The target is a DUF982 domain-containing protein from Brucella.

Target sequence: MSDRLFDSPVFVKDGPFLVREIASLGDAFDFLDQWPEHDRDLIHETAWKACCDAHDGLKPVDAAEGAIRGFASKRGILEKPDVAIPWMSSKRSGGGRMQA

Starting minibinder sequence: SPKPIRMKMRIGEENGKIQIKADIKLEHEGATYLPPLTPEMSYSFEYNPKERRLILTFTSKEETVTLDITDFKERREGNIIELDSIVVGLLQ

Modelled complex:
Amino acid sequence: MSDRLFDSPVFVKDGPFLVREIASLGDAFDFLDQWPEHDRDLIHETAWKACCDAHDGLKPVDAAEGAIRGFASKRGILEKPDVAIPWMSSKRSGGGRMQA
Amino acid sequence: SPKPIRMKMRIGEENGKIQIKADIKLEHEGATYLPPLTPEMSYSFEYNPKERRLILTFTSKEETVTLDITDFKERREGNIIELDSIVVGLLQ
């Protein structure tokens, strides 16, 4: 089943070593649904509603993308795209060696 | 307690080149994770195919973790080596 894709994935910090990729409306719903219930405030409700409106065709997917990015920014977990770009675009870290 | 995470790693191998790069993609319960590549957060590897041993080192601003991986599937396709494993220690 196809999912509605974001133009630019949202990357959020998850622990000291990883970022989580939120690349679609489905990913956004999963992310918000997994957020701790005791920590769901107005910012969470706003992002959830934007995703629902996009799902229902009342708003564009870009609005949901923006709402998730805003949520991540307000929570201090937003990762900048140019620092989280995977190996296909990377020029540094992630190098190594292969023995004989 | 640390959660297991499915890792797919691609190592770019080119004839006659000394620099070797890798790409790591991780998945847990439908969510995709990536190691960030920043001045403060990086990873590196050492792969020994004869010993079937992969050492991954992840470094963040205040923490370092080293994974010693021997239970993986290897697949070669052209100049790319793909390693598929389940690892513990990256996702809480």

All structures and outcomes here are computed predictions, plausible but not confirmed by measurement.

## Mutant 1: Y33M

The starting design serves as the first template, the best design so far. What does Y33M, in its third strand, do?

Predicted binding is far weaker. The binder's Tyr33 lies against the target's Asp14, Leu18, Val19 and Arg20, whereas methionine reaches only Leu18 and Arg20. A thin, flexible chain probably cannot cover this patch as a broad aromatic ring does.

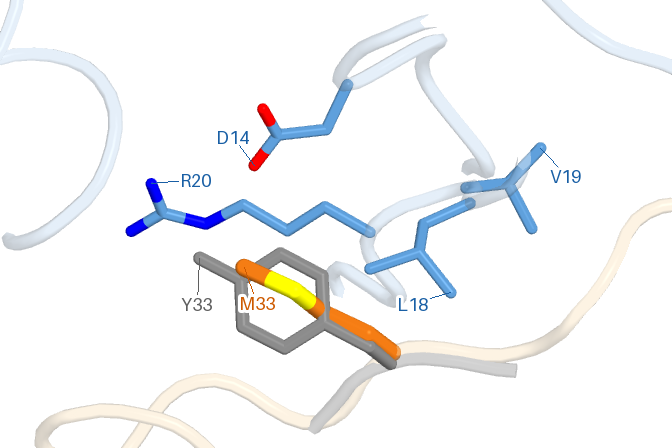
Y33M, with the old side chain in gray, the new one in orange, and target residues Asp14, Leu18, Val19 and Arg20 in blue. Only one of the repeated predictions is pictured each time, with dashes for its possible hydrogen bonds; only those that persist from model to model count as bonds in the text.

## Mutant 2: D23L

How does the binder fare with D23L in its second strand?

It is predicted to bind far worse. Asp23 rests against the target's Trp87 and Met88, and with leucine there the binder cannot be placed reliably. Although those neighbors are hydrophobic, the position may favor a charged or polar group.

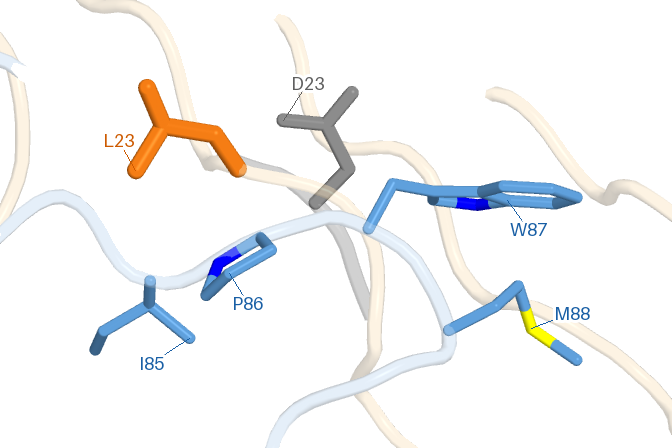
D23L beside target residues Ile85, Pro86, Trp87 and Met88.

## Mutant 3: N48L and L90Y

What follows from pairing N48L in the fourth strand with L90Y in a loop?

The pair is expected to reduce affinity sharply. In the template, Asn48 hydrogen-bonds to the target's Gln99, and Leu90 touches its Phe17 and Leu18. A leucine side chain cannot make that bond, and tyrosine may crowd the hydrophobic patch. The mutant has no dependable bound structure, and either mutation could be responsible.

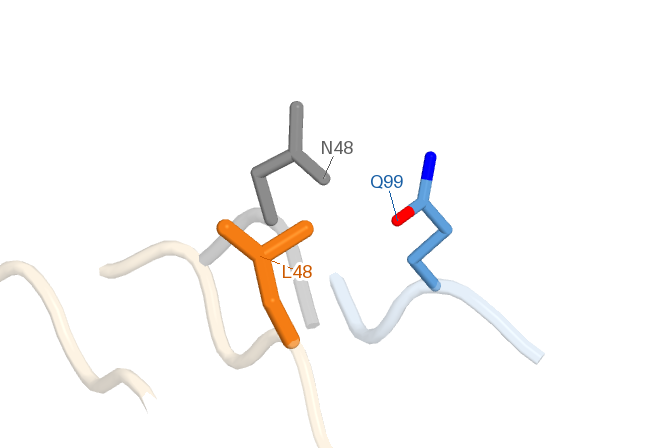
N48L beside the target's Gln99.

## Mutant 4: Y33A

What happens when Y33A trims the side chain to a methyl group?

The predicted loss is large, and no clear binding arrangement emerges. Alanine is too short to span the target surface from Asp14 to Arg20, which again suggests that the tyrosine ring matters.

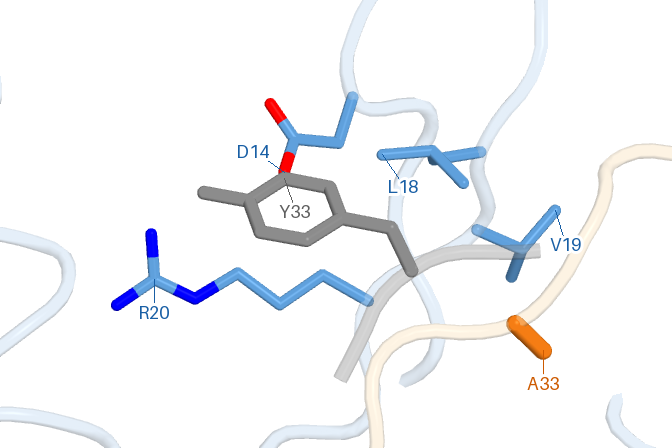
Y33A among target residues Asp14, Leu18, Val19 and Arg20.

## Mutant 5: D23Y

How does an aromatic ring, introduced by D23Y, suit the second strand?

It is expected to hurt badly. Tyr23 keeps the contact with the target's Trp87 but gives up Met88, and the binder's Ile20 loses a backbone hydrogen bond to the target's Gly96. New contacts, including a hydrogen bond from the binder's Tyr33 to the target's Asp14, do not compensate. As with leucine, removing the acidic group may be the cost.

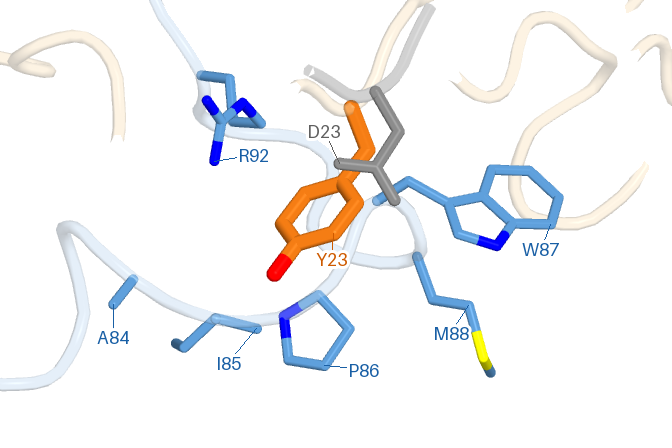
D23Y near target residues Ala84 through Met88 and Arg92.

## Mutant 6: M41L

Does the conservative loop mutation M41L make a difference?

Yes, this mutant is predicted to bind better, and it becomes the template. Both side chains lean on the target's Phe17, but the less flexible leucine may settle against the ring more readily. Elsewhere, the binder's Asp23 gains a hydrogen bond to the backbone of the target's Trp87.

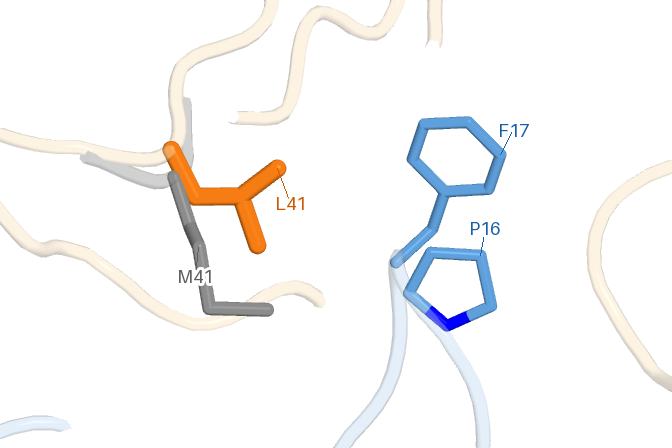
M41L next to the target's Pro16 and Phe17.

## Mutant 7: P36L

What is the effect of P36L, in the loop after the third strand?

It is expected to enhance affinity and is carried forward. Pro36 touches only the target's Leu18 and Val19. Leucine keeps both, adds Lys13, Phe17 and Glu79, and forms a backbone hydrogen bond with Phe17. Proline lacks an amide hydrogen, so leucine plausibly offers a bonding backbone as well as longer reach. The recently gained hydrogen bond from the binder's Asp23 disappears.

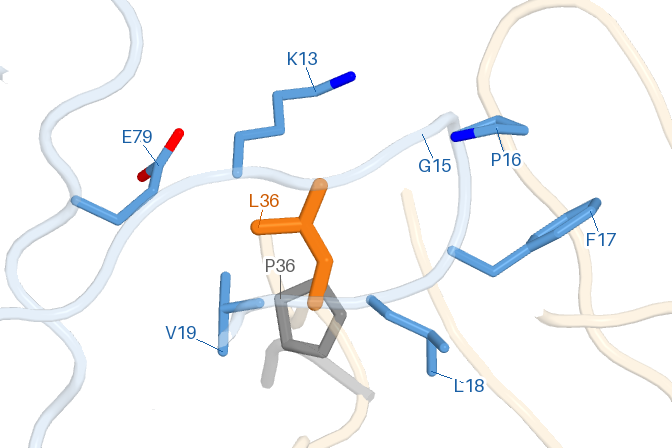
P36L with target residues Lys13, Phe17, Leu18, Val19 and Glu79.

## Mutant 8: K21N and L36G

How do K21N in the second strand and L36G in the loop act together?

Predicted binding is weaker, so the template stands. Glycine gives up the broad contacts and backbone bond of Leu36 and only grazes the target's Phe17. Lys21 lies against the target's Met88 and Ser93, while the shorter asparagine merely brushes Ser93 and Gly94. Both sites lose packing, so both may contribute.

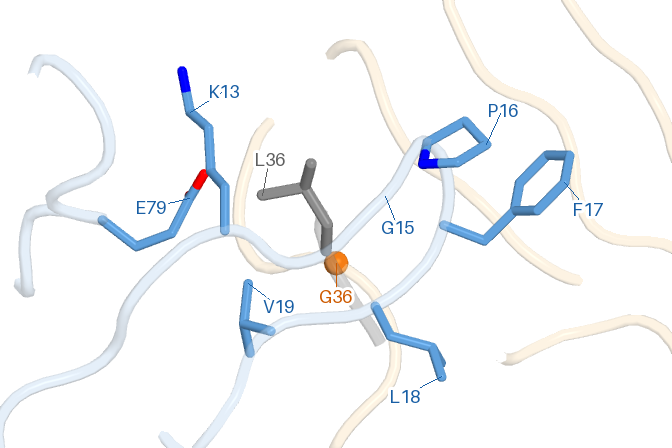
L36G with target residues Lys13, Phe17, Leu18, Val19 and Glu79.

## Mutant 9: L34I and F45S

What comes of L34I and F45S, in the third and fourth strands?

The result is a large predicted loss. Ile34 keeps the backbone bond to the target's Val19, but its side chain meets Ala84 instead of Phe11. Phe45 lies over the target's Gly95 and Gly96 and forms backbone bonds with Gly95 and Arg97, whereas serine holds no lasting contact. The binder shifts and loses two more backbone bonds to that glycine-rich stretch. Removing the ring is a plausible cause, though the mutations are not tested separately.

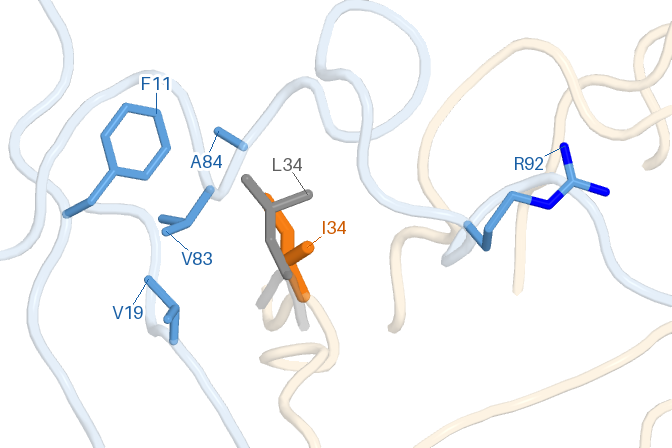
L34I near target residues Phe11, Val19, Val83 and Ala84.

## Mutant 10: I5L and L37Q

Where do I5L in the first strand and L37Q in a loop leave the design?

It is predicted to bind better, and both mutations join the template. Residue 5 hardly reaches the target's Leu18 in either form. Residue 37 trades packing against the target's Arg92 for a backbone hydrogen bond with Val83. The binder repositions, bringing its Leu91 against the target's Asp14 and losing backbone bonds to Gly94 and Gly96. The new arrangement may explain the gain, but neither mutation can be credited alone.

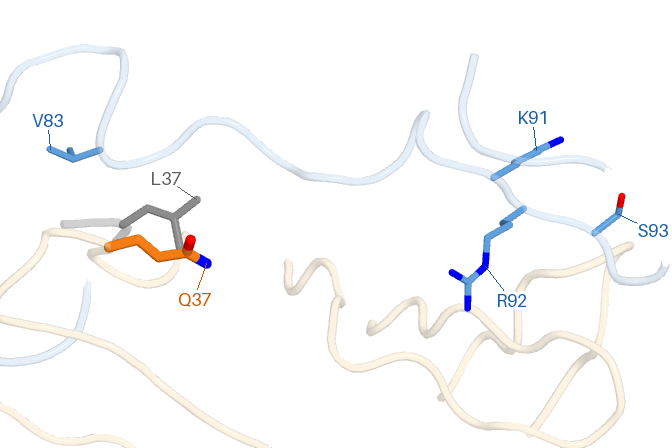
L37Q near target residues Val83, Lys91, Arg92 and Ser93.

## Mutant 11: E14K

Does reversing a loop charge with E14K matter?

Predicted binding is about the same, and the mutation is not kept. The binder shifts, but neither glutamate nor lysine holds a contact with the target, so the charge probably has little to act on.

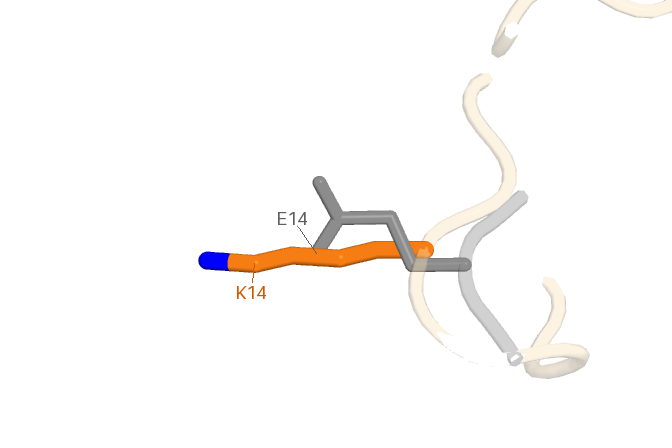
E14K, with the old binder laid onto the new pose and no target residue close enough to draw.

## Mutant 12: L36I and L90A

What do the two loop mutations L36I and L90A bring?

They are expected to reduce affinity. Ile36 retains the backbone bond to the target's Phe17 and touches Phe17, Leu18 and Val19, but misses Lys13, Glu79 and Val83, which leucine reaches. Ala90 loses the hold that Leu90 has on the target's Phe17 and Leu18, and the binder moves. Branching nearer the backbone at 36, a smaller side chain at 90, or both could account for the loss.

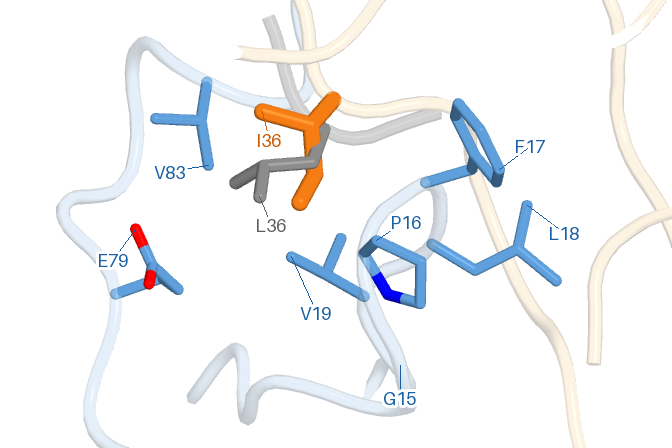
L36I with target residues Phe17, Leu18, Val19, Glu79 and Val83.

## Mutant 13: L34F and S60A

How does the template respond to L34F in the third strand plus S60A in a loop?

Expected affinity hardly changes, and neither mutation is retained. Phe34 keeps the backbone bond to the target's Val19 and adds contacts with Phe11 and Glu21. Ala60 sits against the target's Pro16 and Phe17, as serine does. The binder's Gln37 loses its bond to the target's Val83, which may offset the extra packing.

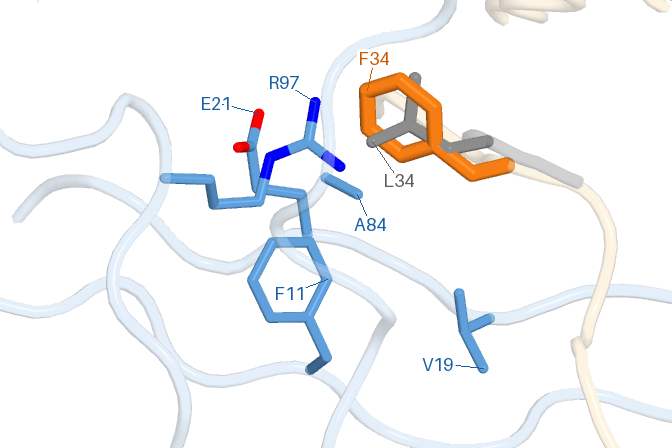
L34F near target residues Phe11, Val19 and Glu21.

## Mutant 14: E14L

What if E14L makes that loop position hydrophobic?

It is expected neither to help nor to hurt, so the template stays. Leucine, like glutamate and lysine, finds no steady partner on the target. A new contact between the binder's Ile20 and the target's Met98 brings no evident benefit.

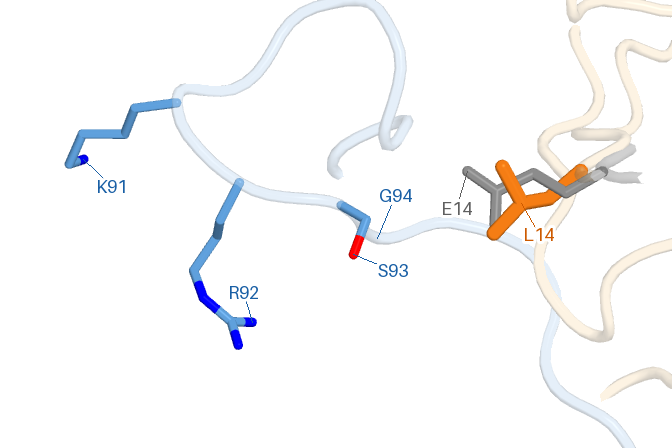
E14L with target residues Lys91 through Gly94.

## Mutant 15: D23E

What does lengthening the side chain with D23E do?

Predicted binding stays roughly level, and the template keeps aspartate. Asp23 contacts the target's Trp87 and Met88, while glutamate only skims Trp87. The binder shifts, and its Arg10 also leaves the target's Met88. Set beside the leucine and tyrosine mutants of the earlier template, this suggests that negative charge matters more here than exact packing.

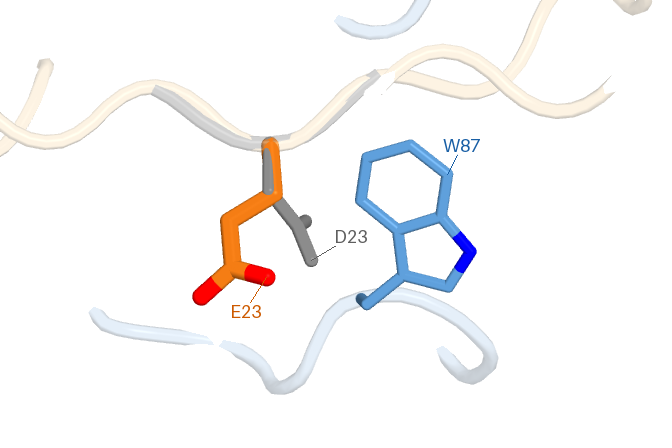
D23E beside the target's Trp87, with the old binder laid onto the new pose.

## Mutant 16: Y33E

How does an acidic side chain, introduced by Y33E, fare in the third strand?

This mutant is predicted to bind far worse. Tyr33 covers the target's Asp14, Leu18 and Arg20, and with glutamate the binder's placement becomes uncertain. Glutamate could in principle pair with Arg20, but Asp14 may repel it. Like methionine and alanine, it also lacks the ring, which is the simplest explanation for all three results.

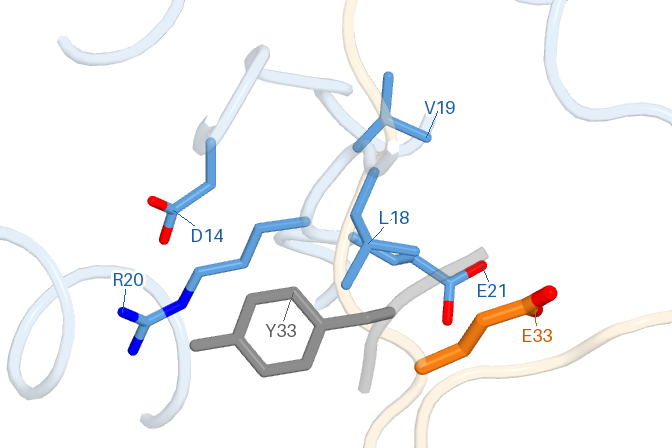
Y33E laid onto the earlier design's pose, with target residues Asp14 and Leu18 through Glu21.

## The final design

The best design is mutant 10, which carries I5L, P36L, L37Q and M41L. It is predicted to bind far better than the start, with a confidently modelled interface.

Final sequence: SPKPLRMKMRIGEENGKIQIKADIKLEHEGATYLPLQTPELSYSFEYNPKERRLILTFTSKEETVTLDITDFKERREGNIIELDSIVVGLLQ

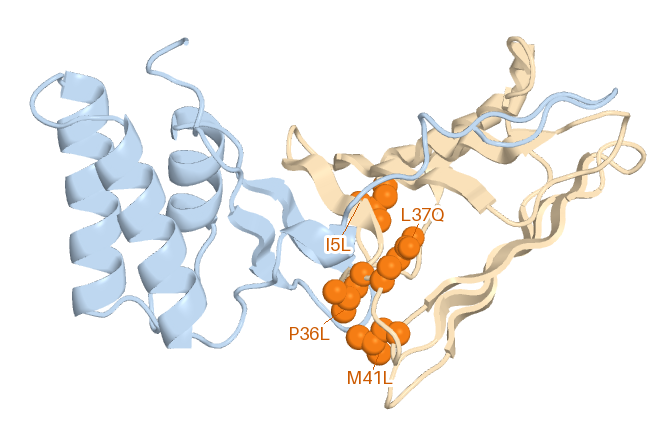
The whole final complex, with the target in pale blue, the binder in pale orange and the side chains that differ from the start as orange spheres.

## What this target wants

The predictions favor a binder whose residues 32, 34 and 36 form backbone hydrogen bonds with the target's Glu21, Val19 and Phe17, and whose residue 37 adds one to Val83. Along this stretch, the clearest preferences are tyrosine at 33, covering the target's Asp14, Leu18 and Arg20, and leucine at 36, reaching from Leu18 and Val19 to Lys13, Glu79 and Val83.

The target's Phe17 and Leu18 suit hydrophobic partners, supplied by the binder's Phe58, Val65, Leu90 and Leu91. Leucine is also favored over methionine at 41, although it is not among the final contacts. Facing the target's Trp87 and Met88, binder position 23 does best with an acidic side chain. Binder position 14 tolerates varied chemistry, and phenylalanine at 34 is accepted together with alanine at 60.

The predictions argue against removing the ring at 33, placing a large uncharged residue at 23, or keeping proline at 36. Glycine or isoleucine at 36, alanine or tyrosine at 90, and K21N, L34I, F45S and N48L also call for caution, though each appears only in a double mutant.